# Recognition of an HPt domain by a helical minibinder

The target was an HPt domain-containing protein from Kiritimatiellales.

Target sequence: MSDGGNPREWIAEYIPDLEQRMNAFAVEAMEMDEELKEAFCSELALQSGELEAGLRDNDHERIRRAAHSIKGMGGTIGLPEISVLAEEIGSCVKEGREERCAELARAFIQWSRNYTGQGS

Starting binder: QSLIEYYEEVRRERVRFMEALQRKVYERLAKGGDASVDRLIDNLAEYFENVEADLEARARRLLRR

The two are predicted to dock like this:
């Protein structure tokens, strides 16, 4: 996948109405200096780990809490597309749509690894 | 022991991100805030509340072991 580029394109493949839903979370993108970038990457790694563990252990509360954090992250740094993705993960957990929940969560985890894998 | 170390690591990482976000908001406010900053402040408040709840829940689980 891309080298941590904008995830909008691949998220739209999972969530066709992505652009309409992003309006609820849209803020001006933050300028990512080194400090913010490092802190964001650490937070992505934490939440990806929580999603991964939640999927492994069938821990719905753990998945829901990670999704809630990711939703907030997108609305603070100006990546509303990850907020929409996380909102959908949360809905899937609530509605018992386990297969879709795992599909979306794994896609986020993969993107997060690529985004953070280069460091700096 | 290792559970305590993990909790402290999680707390440090989440607080670091919150502080970095807060710094960026203060920088925008210093340049003259507008309506777009109001939404950001609301989003941050909700996010910080979530972080505090997460850390409290983790601390409670640690104390029950």
């Amino acid at each position: 996948m891309s080298d941590g580029g904008n995830p909008r394109e691949w998220i739209a493949e999972y969530i066709p109405d992505l652009e309409q839903r992003m309006n609820a979370f849209a803020v001006e993108a933050m300028e990512m200096d080194e400090e913010l970038k490092e802190a964001f990457c650490s937070e992505l790694a934490l939440q990806s780990g929580e999603l991964e563990a939640g999927l492994r252990d069938n821990d719905h509360e753990r998945i829901r809490r990670a999704a809630h954090s990711i939703k907030g992250m997108g609305g603070t740094i100006g990546l509303p597309e990850i907020s929409v993705l996380a909102e959908e993960i949360g809905s899937c957990v609530k509605e018992g749509r386990e297969e879709r929940c795992a599909e979306l969560a794994r896609a986020f985890i993969q993107w997060s690894r690529n985004y953070t894998g280069q460091g700096s | 022991q290792s559970l305590i170390e993990y909790y402290e690591e999680v707390r440090r990482e989440r607080v670091r991100f919150m502080e970095a976000l807060q710094r960026k908001v203060y920088e925008r406010l210093a340049k003259g805030g507008d309506a777009s900053v109001d939404r950001l402040i609301d989003n941050l408040a909700e996010y910080f509340e979530n972080v505090e709840a997460d850390l409290e829940a983790r601390a409670r689980r640690l104390l029950r072991r």

No binder described here was made or tested, and all structures and binding outcomes are predictions.

## The first helix and its flanks

With arginine 16 to leucine and lysine 24 to valine in its first helix, the binder was predicted to bind far worse than the starting design, the first incumbent. Arg16 had formed a salt bridge with the target's Glu38, while Lys24 had bridged to target Asp33 and hydrogen-bonded to the Glu31 backbone. Neither replacement could supply such bonds, and the complex could not be modelled reliably.

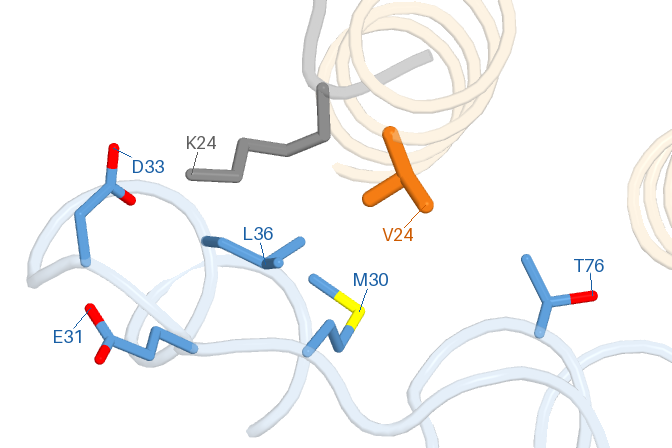
Lysine 24 to valine near target Met30, Glu31 and Asp33, with old side chains gray, new ones orange and target residues blue. Only one of the repeated predictions is pictured each time, with dashes for its possible hydrogen bonds; the text counts only contacts that most of the models share.

The design with tyrosine 6 to tryptophan and arginine 28 to glutamate fell far behind the incumbent in predicted binding. Both sites had only grazed the target. Trp6 found no lasting contact, and the binder's new glutamate lay near the target's own Glu28, suggesting charge repulsion.

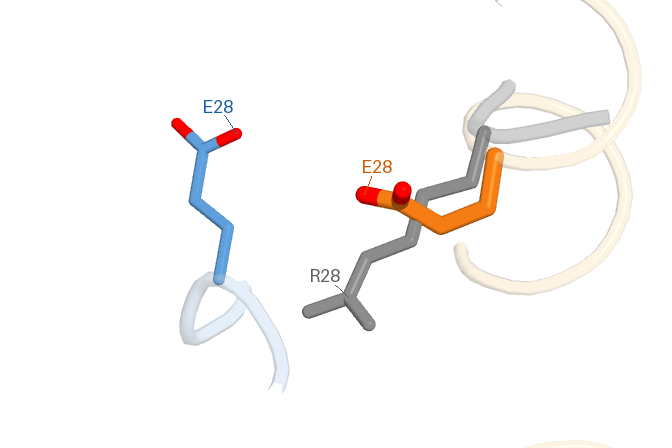
Arginine 28 to glutamate beside target Glu28, with the old binder laid onto the new pose.

Under asparagine 43 to aspartate and leucine 44 to glutamine, in the second helix, predicted binding was severely impaired. Asp43 gave up a hydrogen bond to the backbone of target Gly75 and lay against Lys71 instead. Gln44 replaced a nonpolar contact with target Thr76 by a hydrogen bond, and the binder shifted. Aspartate lacks asparagine's hydrogen-bond donor, which may have contributed.

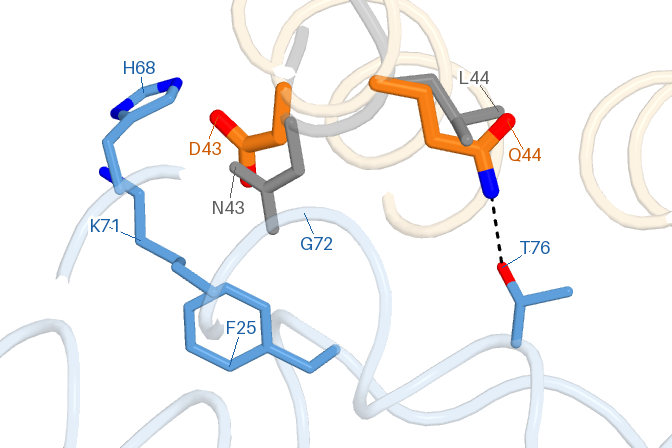
Asparagine 43 to aspartate and leucine 44 to glutamine near target Lys71 and Thr76, with the old binder laid onto the new pose.

Alanine 20 to tyrosine with valine 25 to leucine, set against the incumbent, gave the incumbent a large predicted advantage. Tyr20 kept alanine's contact with target Leu36 and hydrogen-bonded to Asp33, while Leu25 lost a faint touch on target Met30. The binder's Arg14 and Arg16 lost their bonds to target Ser69 and Glu38, so the added bulk may have unsettled the helix.

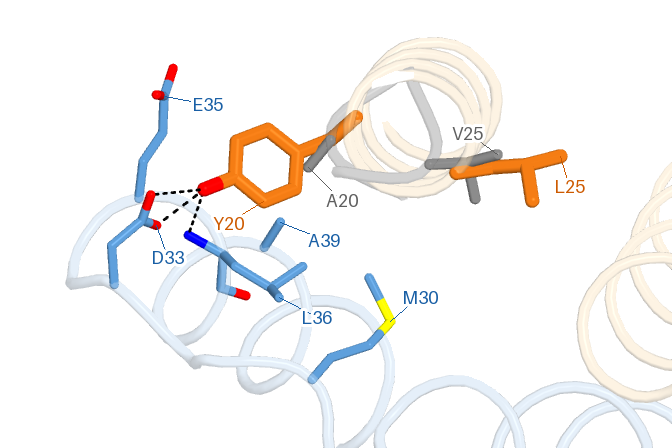
Alanine 20 to tyrosine and valine 25 to leucine near target Met30, Asp33 and Leu36.

## The central hydrophobic patch

With leucine 21 to isoleucine and arginine 28 to isoleucine, the binder was expected to bind worse. Leu21 had rested against the target's Met30 and Thr76, which Ile21 only brushed, and Ile28 made no lasting contact. Branching nearer the backbone may have cost position 21 its fit.

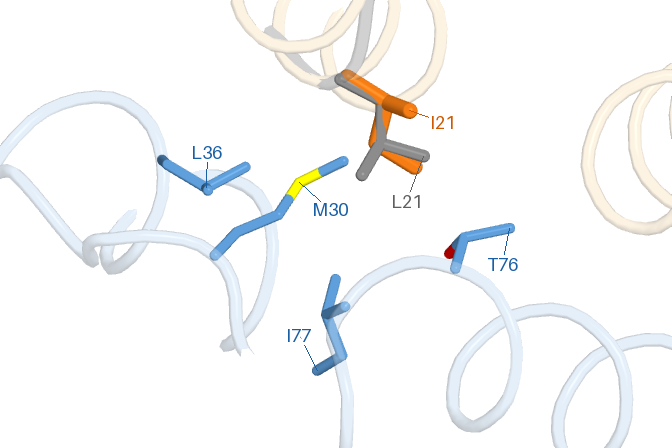
Leucine 21 to isoleucine among target Met30, Leu36 and Thr76.

The design with arginine 16 to valine and leucine 21 to phenylalanine badly underperformed the incumbent in prediction. No dependable complex emerged. Valine could not pair with target Glu38, and a rigid ring may have been too large for leucine's place beside target Met30 and Thr76.

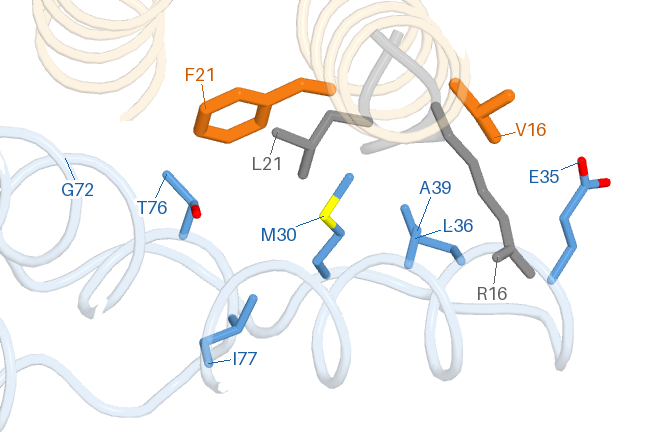
Arginine 16 to valine and leucine 21 to phenylalanine near target Met30, Ala39 and Thr76.

Under arginine 14 to glutamine and phenylalanine 17 to tyrosine, computed binding was greatly impaired. The binder's placement became uncertain. Arg14 had bridged to target Glu43 and hydrogen-bonded to Ser69, while Phe17 had nestled among target Leu36, Ala39, Phe40, Glu43 and Ile77. Either losing the charge or adding a hydroxyl to this largely nonpolar site could have been responsible.

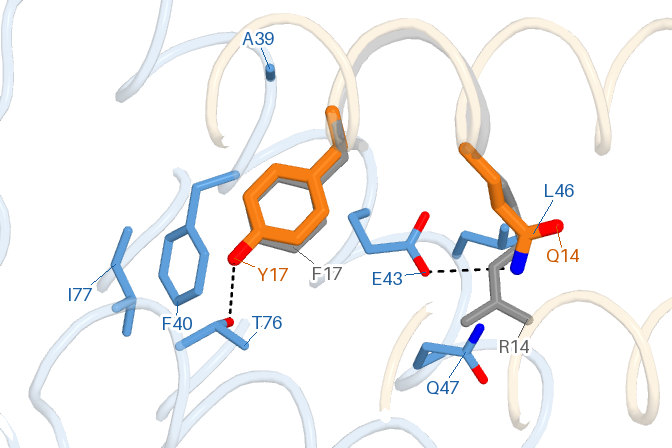
Arginine 14 to glutamine and phenylalanine 17 to tyrosine near target Phe40, Glu43 and Ile77.

## The second helix and its neighbors

Tyrosine 47 to phenylalanine with asparagine 50 to phenylalanine held a predicted advantage over the incumbent. Phe47 gave up a hydrogen bond to target Glu43 but stayed against Ser69, Gly72, Met73 and Thr76. Where Asn50 had met only target His68, Phe50 also covered Arg65 and Ser69. Broader burial plausibly helped, although the mutations were not separated. Both were carried forward in the new incumbent.

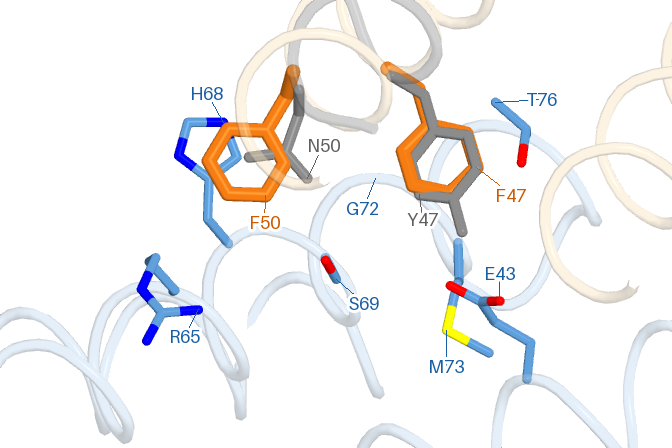
Tyrosine 47 and asparagine 50, each to phenylalanine, near target Arg65, His68, Ser69 and Met73.

With asparagine 43 to glutamine and phenylalanine 48 to alanine, the binder was predicted to bind worse. The longer Gln43 lost the hydrogen bond to the backbone of target Gly75, suggesting that reach mattered as well as the amide. Position 48 had no sustained target contact in either form, though it might have supported the binder's fold.

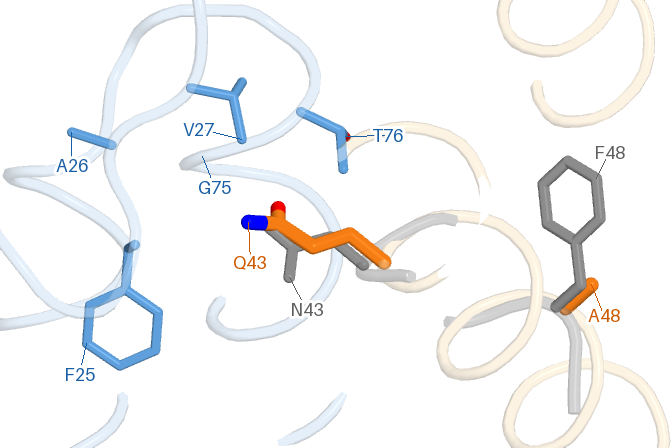
Asparagine 43 to glutamine and phenylalanine 48 to alanine, with target Val27, Gly75 and Thr76.

## Around target Met30 and Leu36

The design with alanine 20 to leucine and lysine 24 to histidine roughly matched the incumbent in predicted binding. Leu20 added target Glu35 to its Leu36 contact. His24 stayed against target Met30 and Leu36 but lost lysine's bonds to Glu31 and Asp33, which therefore seemed dispensable in this pairing. Neither mutation was kept.

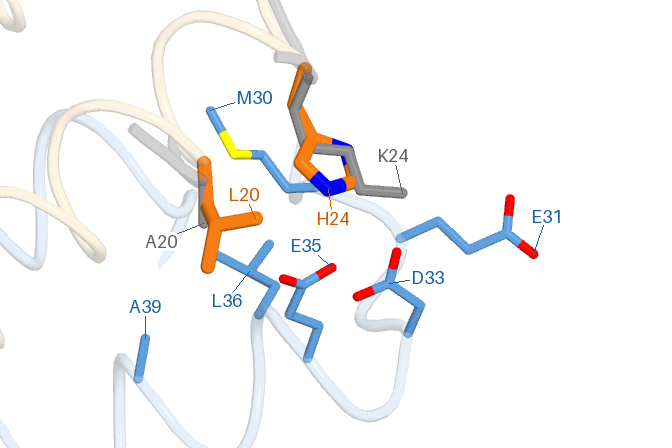
Alanine 20 to leucine and lysine 24 to histidine near target Met30, Asp33, Glu35 and Leu36.

Under glutamate 13 to aspartate and phenylalanine 17 to aspartate, expected binding was sharply reduced. No trustworthy arrangement was found. The binder's Glu13 had hydrogen-bonded to target Ser42, and shortening it may have broken that link. Asp17 probably suited its site poorly, offering a charge to target Leu36 and Phe40 and a like charge to Glu43.

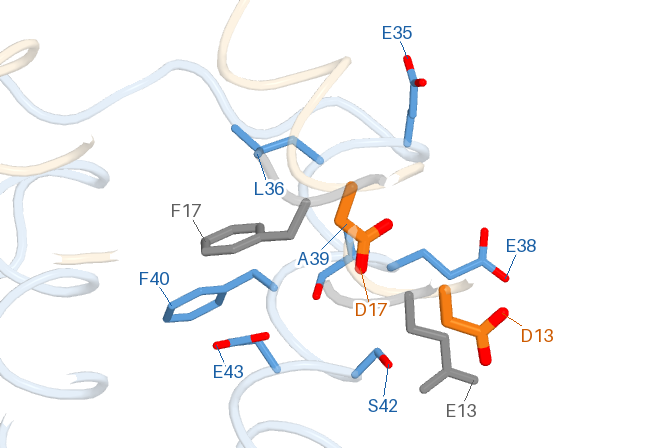
Glutamate 13 and phenylalanine 17, each to aspartate, near target Phe40, Ser42 and Glu43, with the variant laid onto the earlier pose.

Arginine 39 to methionine with leucine 40 to phenylalanine left the incumbent far ahead in predicted binding. The model settled on no credible complex. In the second helix, Arg39 had hydrogen-bonded to the backbone of target loop residue Ala26, which methionine's side chain could not replicate. Leu40 had fitted against target Val27, Met30 and Thr76, perhaps too snugly for a ring.

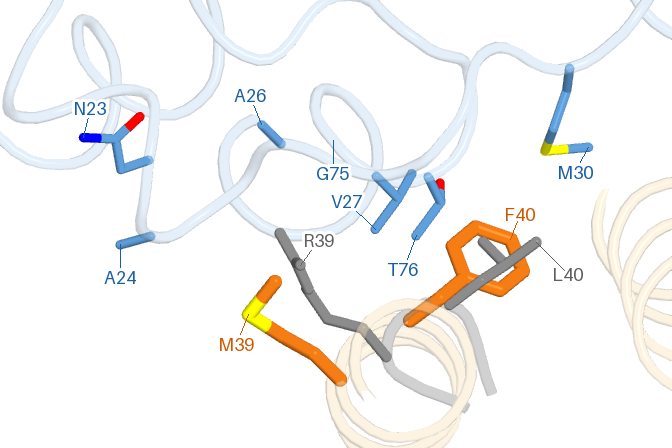
Arginine 39 to methionine and leucine 40 to phenylalanine near target Ala26, Val27, Met30 and Thr76.

With phenylalanine 17 to isoleucine and lysine 24 to glutamine, the binder was expected to bind much worse. Its position was unresolved. Isoleucine was nonpolar but may not have filled the ring's place among target Leu36, Phe40 and Met73. Gln24 also removed the charge facing target Asp33, so the cause remained ambiguous.

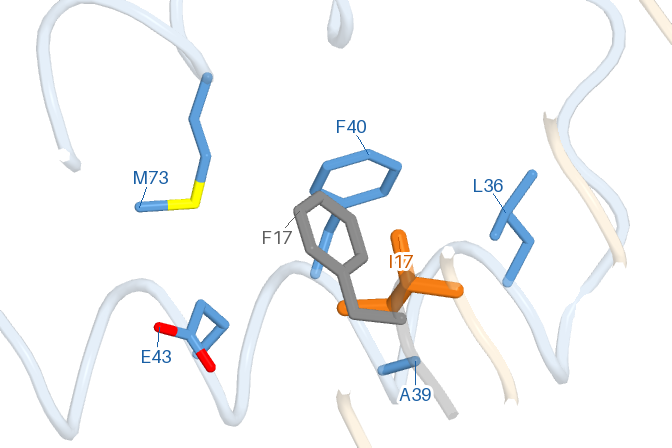
Phenylalanine 17 to isoleucine among target Leu36, Ala39, Phe40, Glu43 and Met73.

## The helix ends and the charged border

The design with leucine 3 to proline and alanine 57 to valine was predicted to outbind the incumbent. Position 3, near the amino terminus, stayed clear of the target. Late in the second helix, Val57 reached target Arg65, which alanine had not steadily touched. That contact offered a plausible explanation, though a contribution from proline could not be excluded. Both mutations entered the incumbent.

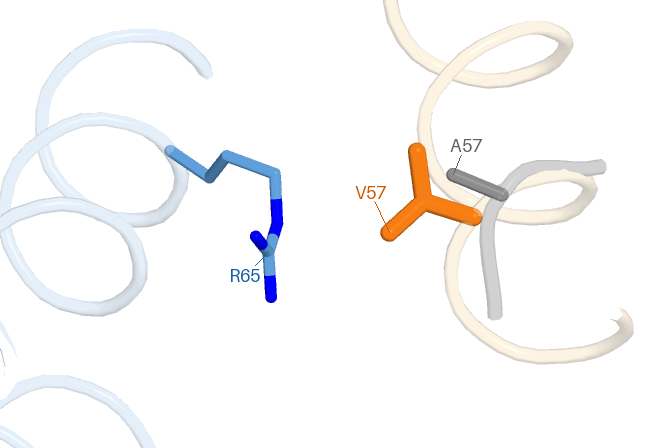
Alanine 57 to valine beside target Arg65.

Under arginine 14 to methionine and phenylalanine 17 to glutamate, modelled binding was heavily impaired. No convincing complex formed. Methionine could not reproduce arginine's bonds to target Glu43 and Ser69, and Glu17 presumably brought an unwelcome charge to the nonpolar site beside that same target glutamate.

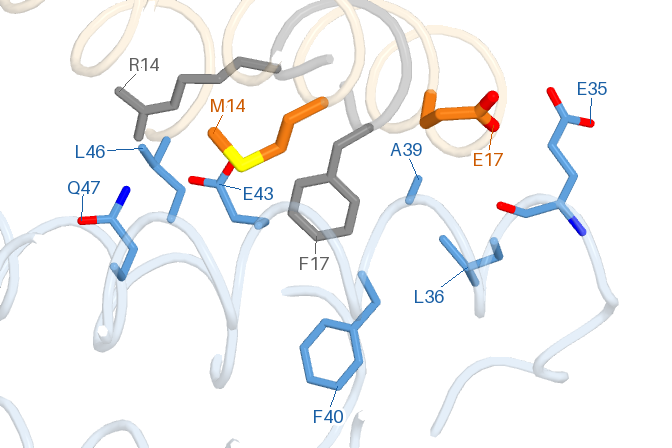
Arginine 14 to methionine and phenylalanine 17 to glutamate near target Phe40, Glu43 and Leu46, with the variant laid onto the earlier pose.

Lysine 24 to histidine with arginine 39 to lysine came out about level with the incumbent in predicted binding. His24 retained target Met30 and Leu36 and this time hydrogen-bonded to Asp33. Lys39 reproduced arginine's bonds to the backbone of target Asn23 and Ala26, suggesting that either long, positive donor would serve. The incumbent stood.

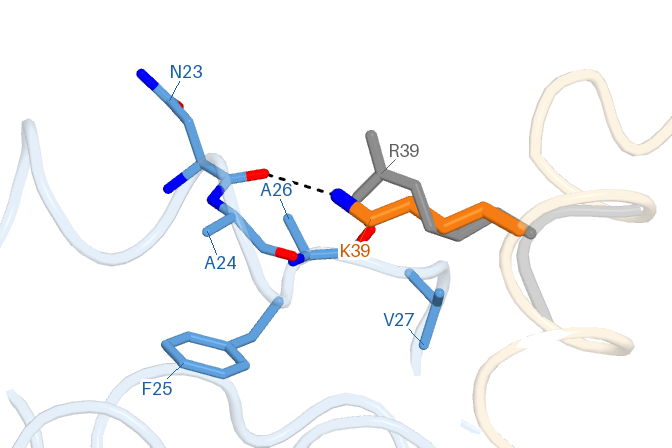
Arginine 39 to lysine near target Asn23, Ala26 and Val27.

With alanine 20 to leucine and arginine 28 to methionine, the binder was expected to bind about as well as before. Leu20 again touched target Glu35 and Leu36. Met28 lay against target Glu28, replacing a salt bridge that arginine made in the incumbent, so a positive charge seemed optional here. Neither mutation was adopted.

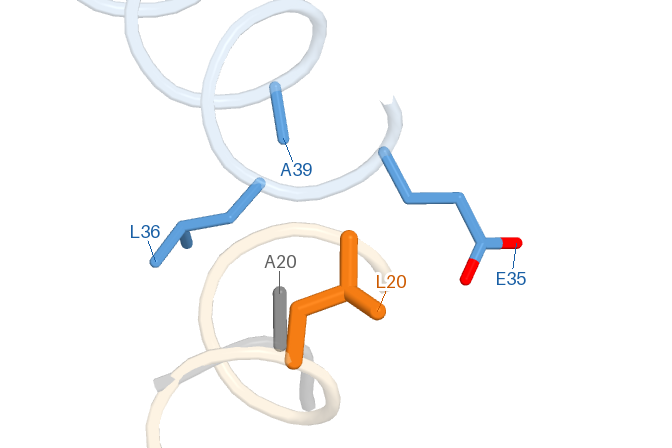
Alanine 20 to leucine near target Glu35, Leu36 and Ala39.

The design with arginine 58 to lysine and arginine 61 to phenylalanine approximately equalled the incumbent in prediction. Lys58 preserved the salt bridge to target Glu50. Arg61 had only skimmed target Asp59 and Glu61, so phenylalanine's lack of contact probably cost little. The incumbent was retained.

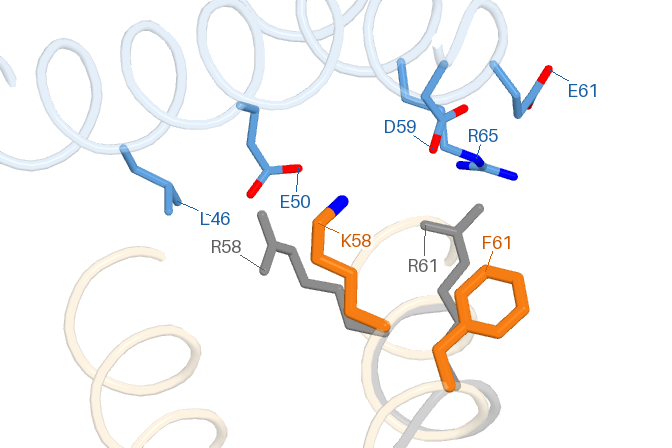
Arginine 58 to lysine and arginine 61 to phenylalanine near target Glu50, Asp59 and Glu61.

Under phenylalanine 50 to serine and aspartate 54 to serine, predicted binding was greatly weakened. Ser50 still touched target His68 and gained a hydrogen bond to Ser69, but no longer reached Arg65. Ser54 lost aspartate's salt bridge to the same arginine. Releasing target Arg65 at both positions probably outweighed the new bond.

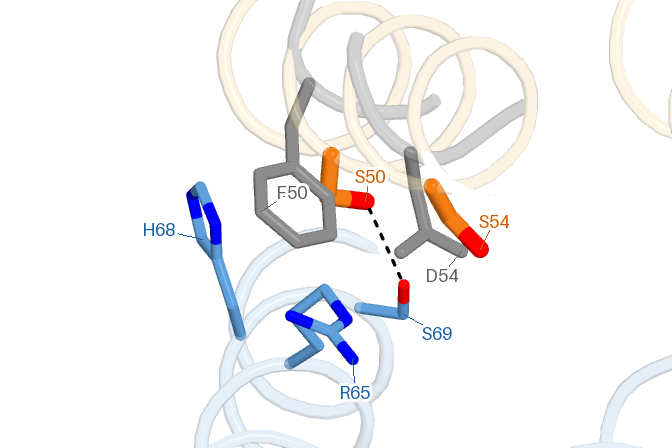
Phenylalanine 50 and aspartate 54, each to serine, near target Arg65, His68 and Ser69.

## What the target asks of a binder

The best design carried leucine 3 to proline, tyrosine 47 to phenylalanine, asparagine 50 to phenylalanine and alanine 57 to valine. It was predicted to bind better than the start, with a confidently modelled interface.

Final binder: QSPIEYYEEVRRERVRFMEALQRKVYERLAKGGDASVDRLIDNLAEFFEFVEADLEVRARRLLRR

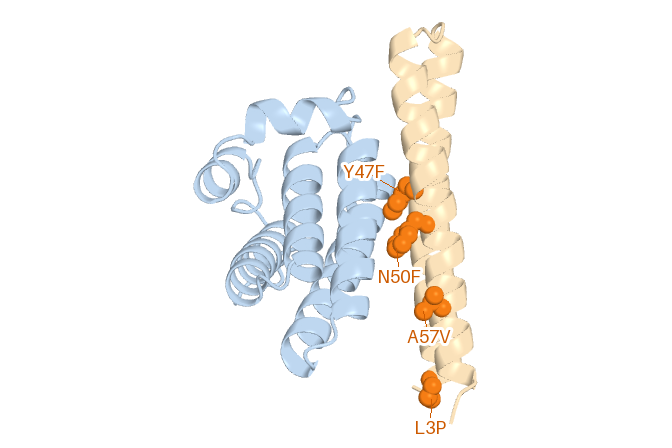
The final complex, with the target pale blue, the binder pale orange and side chains that differ from the start as orange spheres.

Because mutations came in pairs, individual preferences remained inferences. The predictions favored a nonpolar center, with the binder's Phe17 against target Leu36, Phe40 and Met73, leucines 21, 40 and 44 around target Thr76, and Phe47 over target Gly72 and Met73. They also favored surrounding target Arg65 with the binder's aromatic Phe50, acidic Asp54 and nonpolar Val57.

Around that center, they favored Arg14 for target Glu43, the short amide of Asn43 for the backbone of target Gly75, and arginine or lysine at binder positions 39 and 58, facing the target's Ala26 backbone and Glu50 respectively. The binder tolerated leucine at 20, histidine at 24, methionine at 28 and phenylalanine at 61.

The predictions argued against replacing Phe17, reshaping the central leucines, or placing tyrosine at 20 or an acid opposite target Glu28. They also disfavored trading nonpolar contact for a hydrogen bond at binder positions 44 and 50.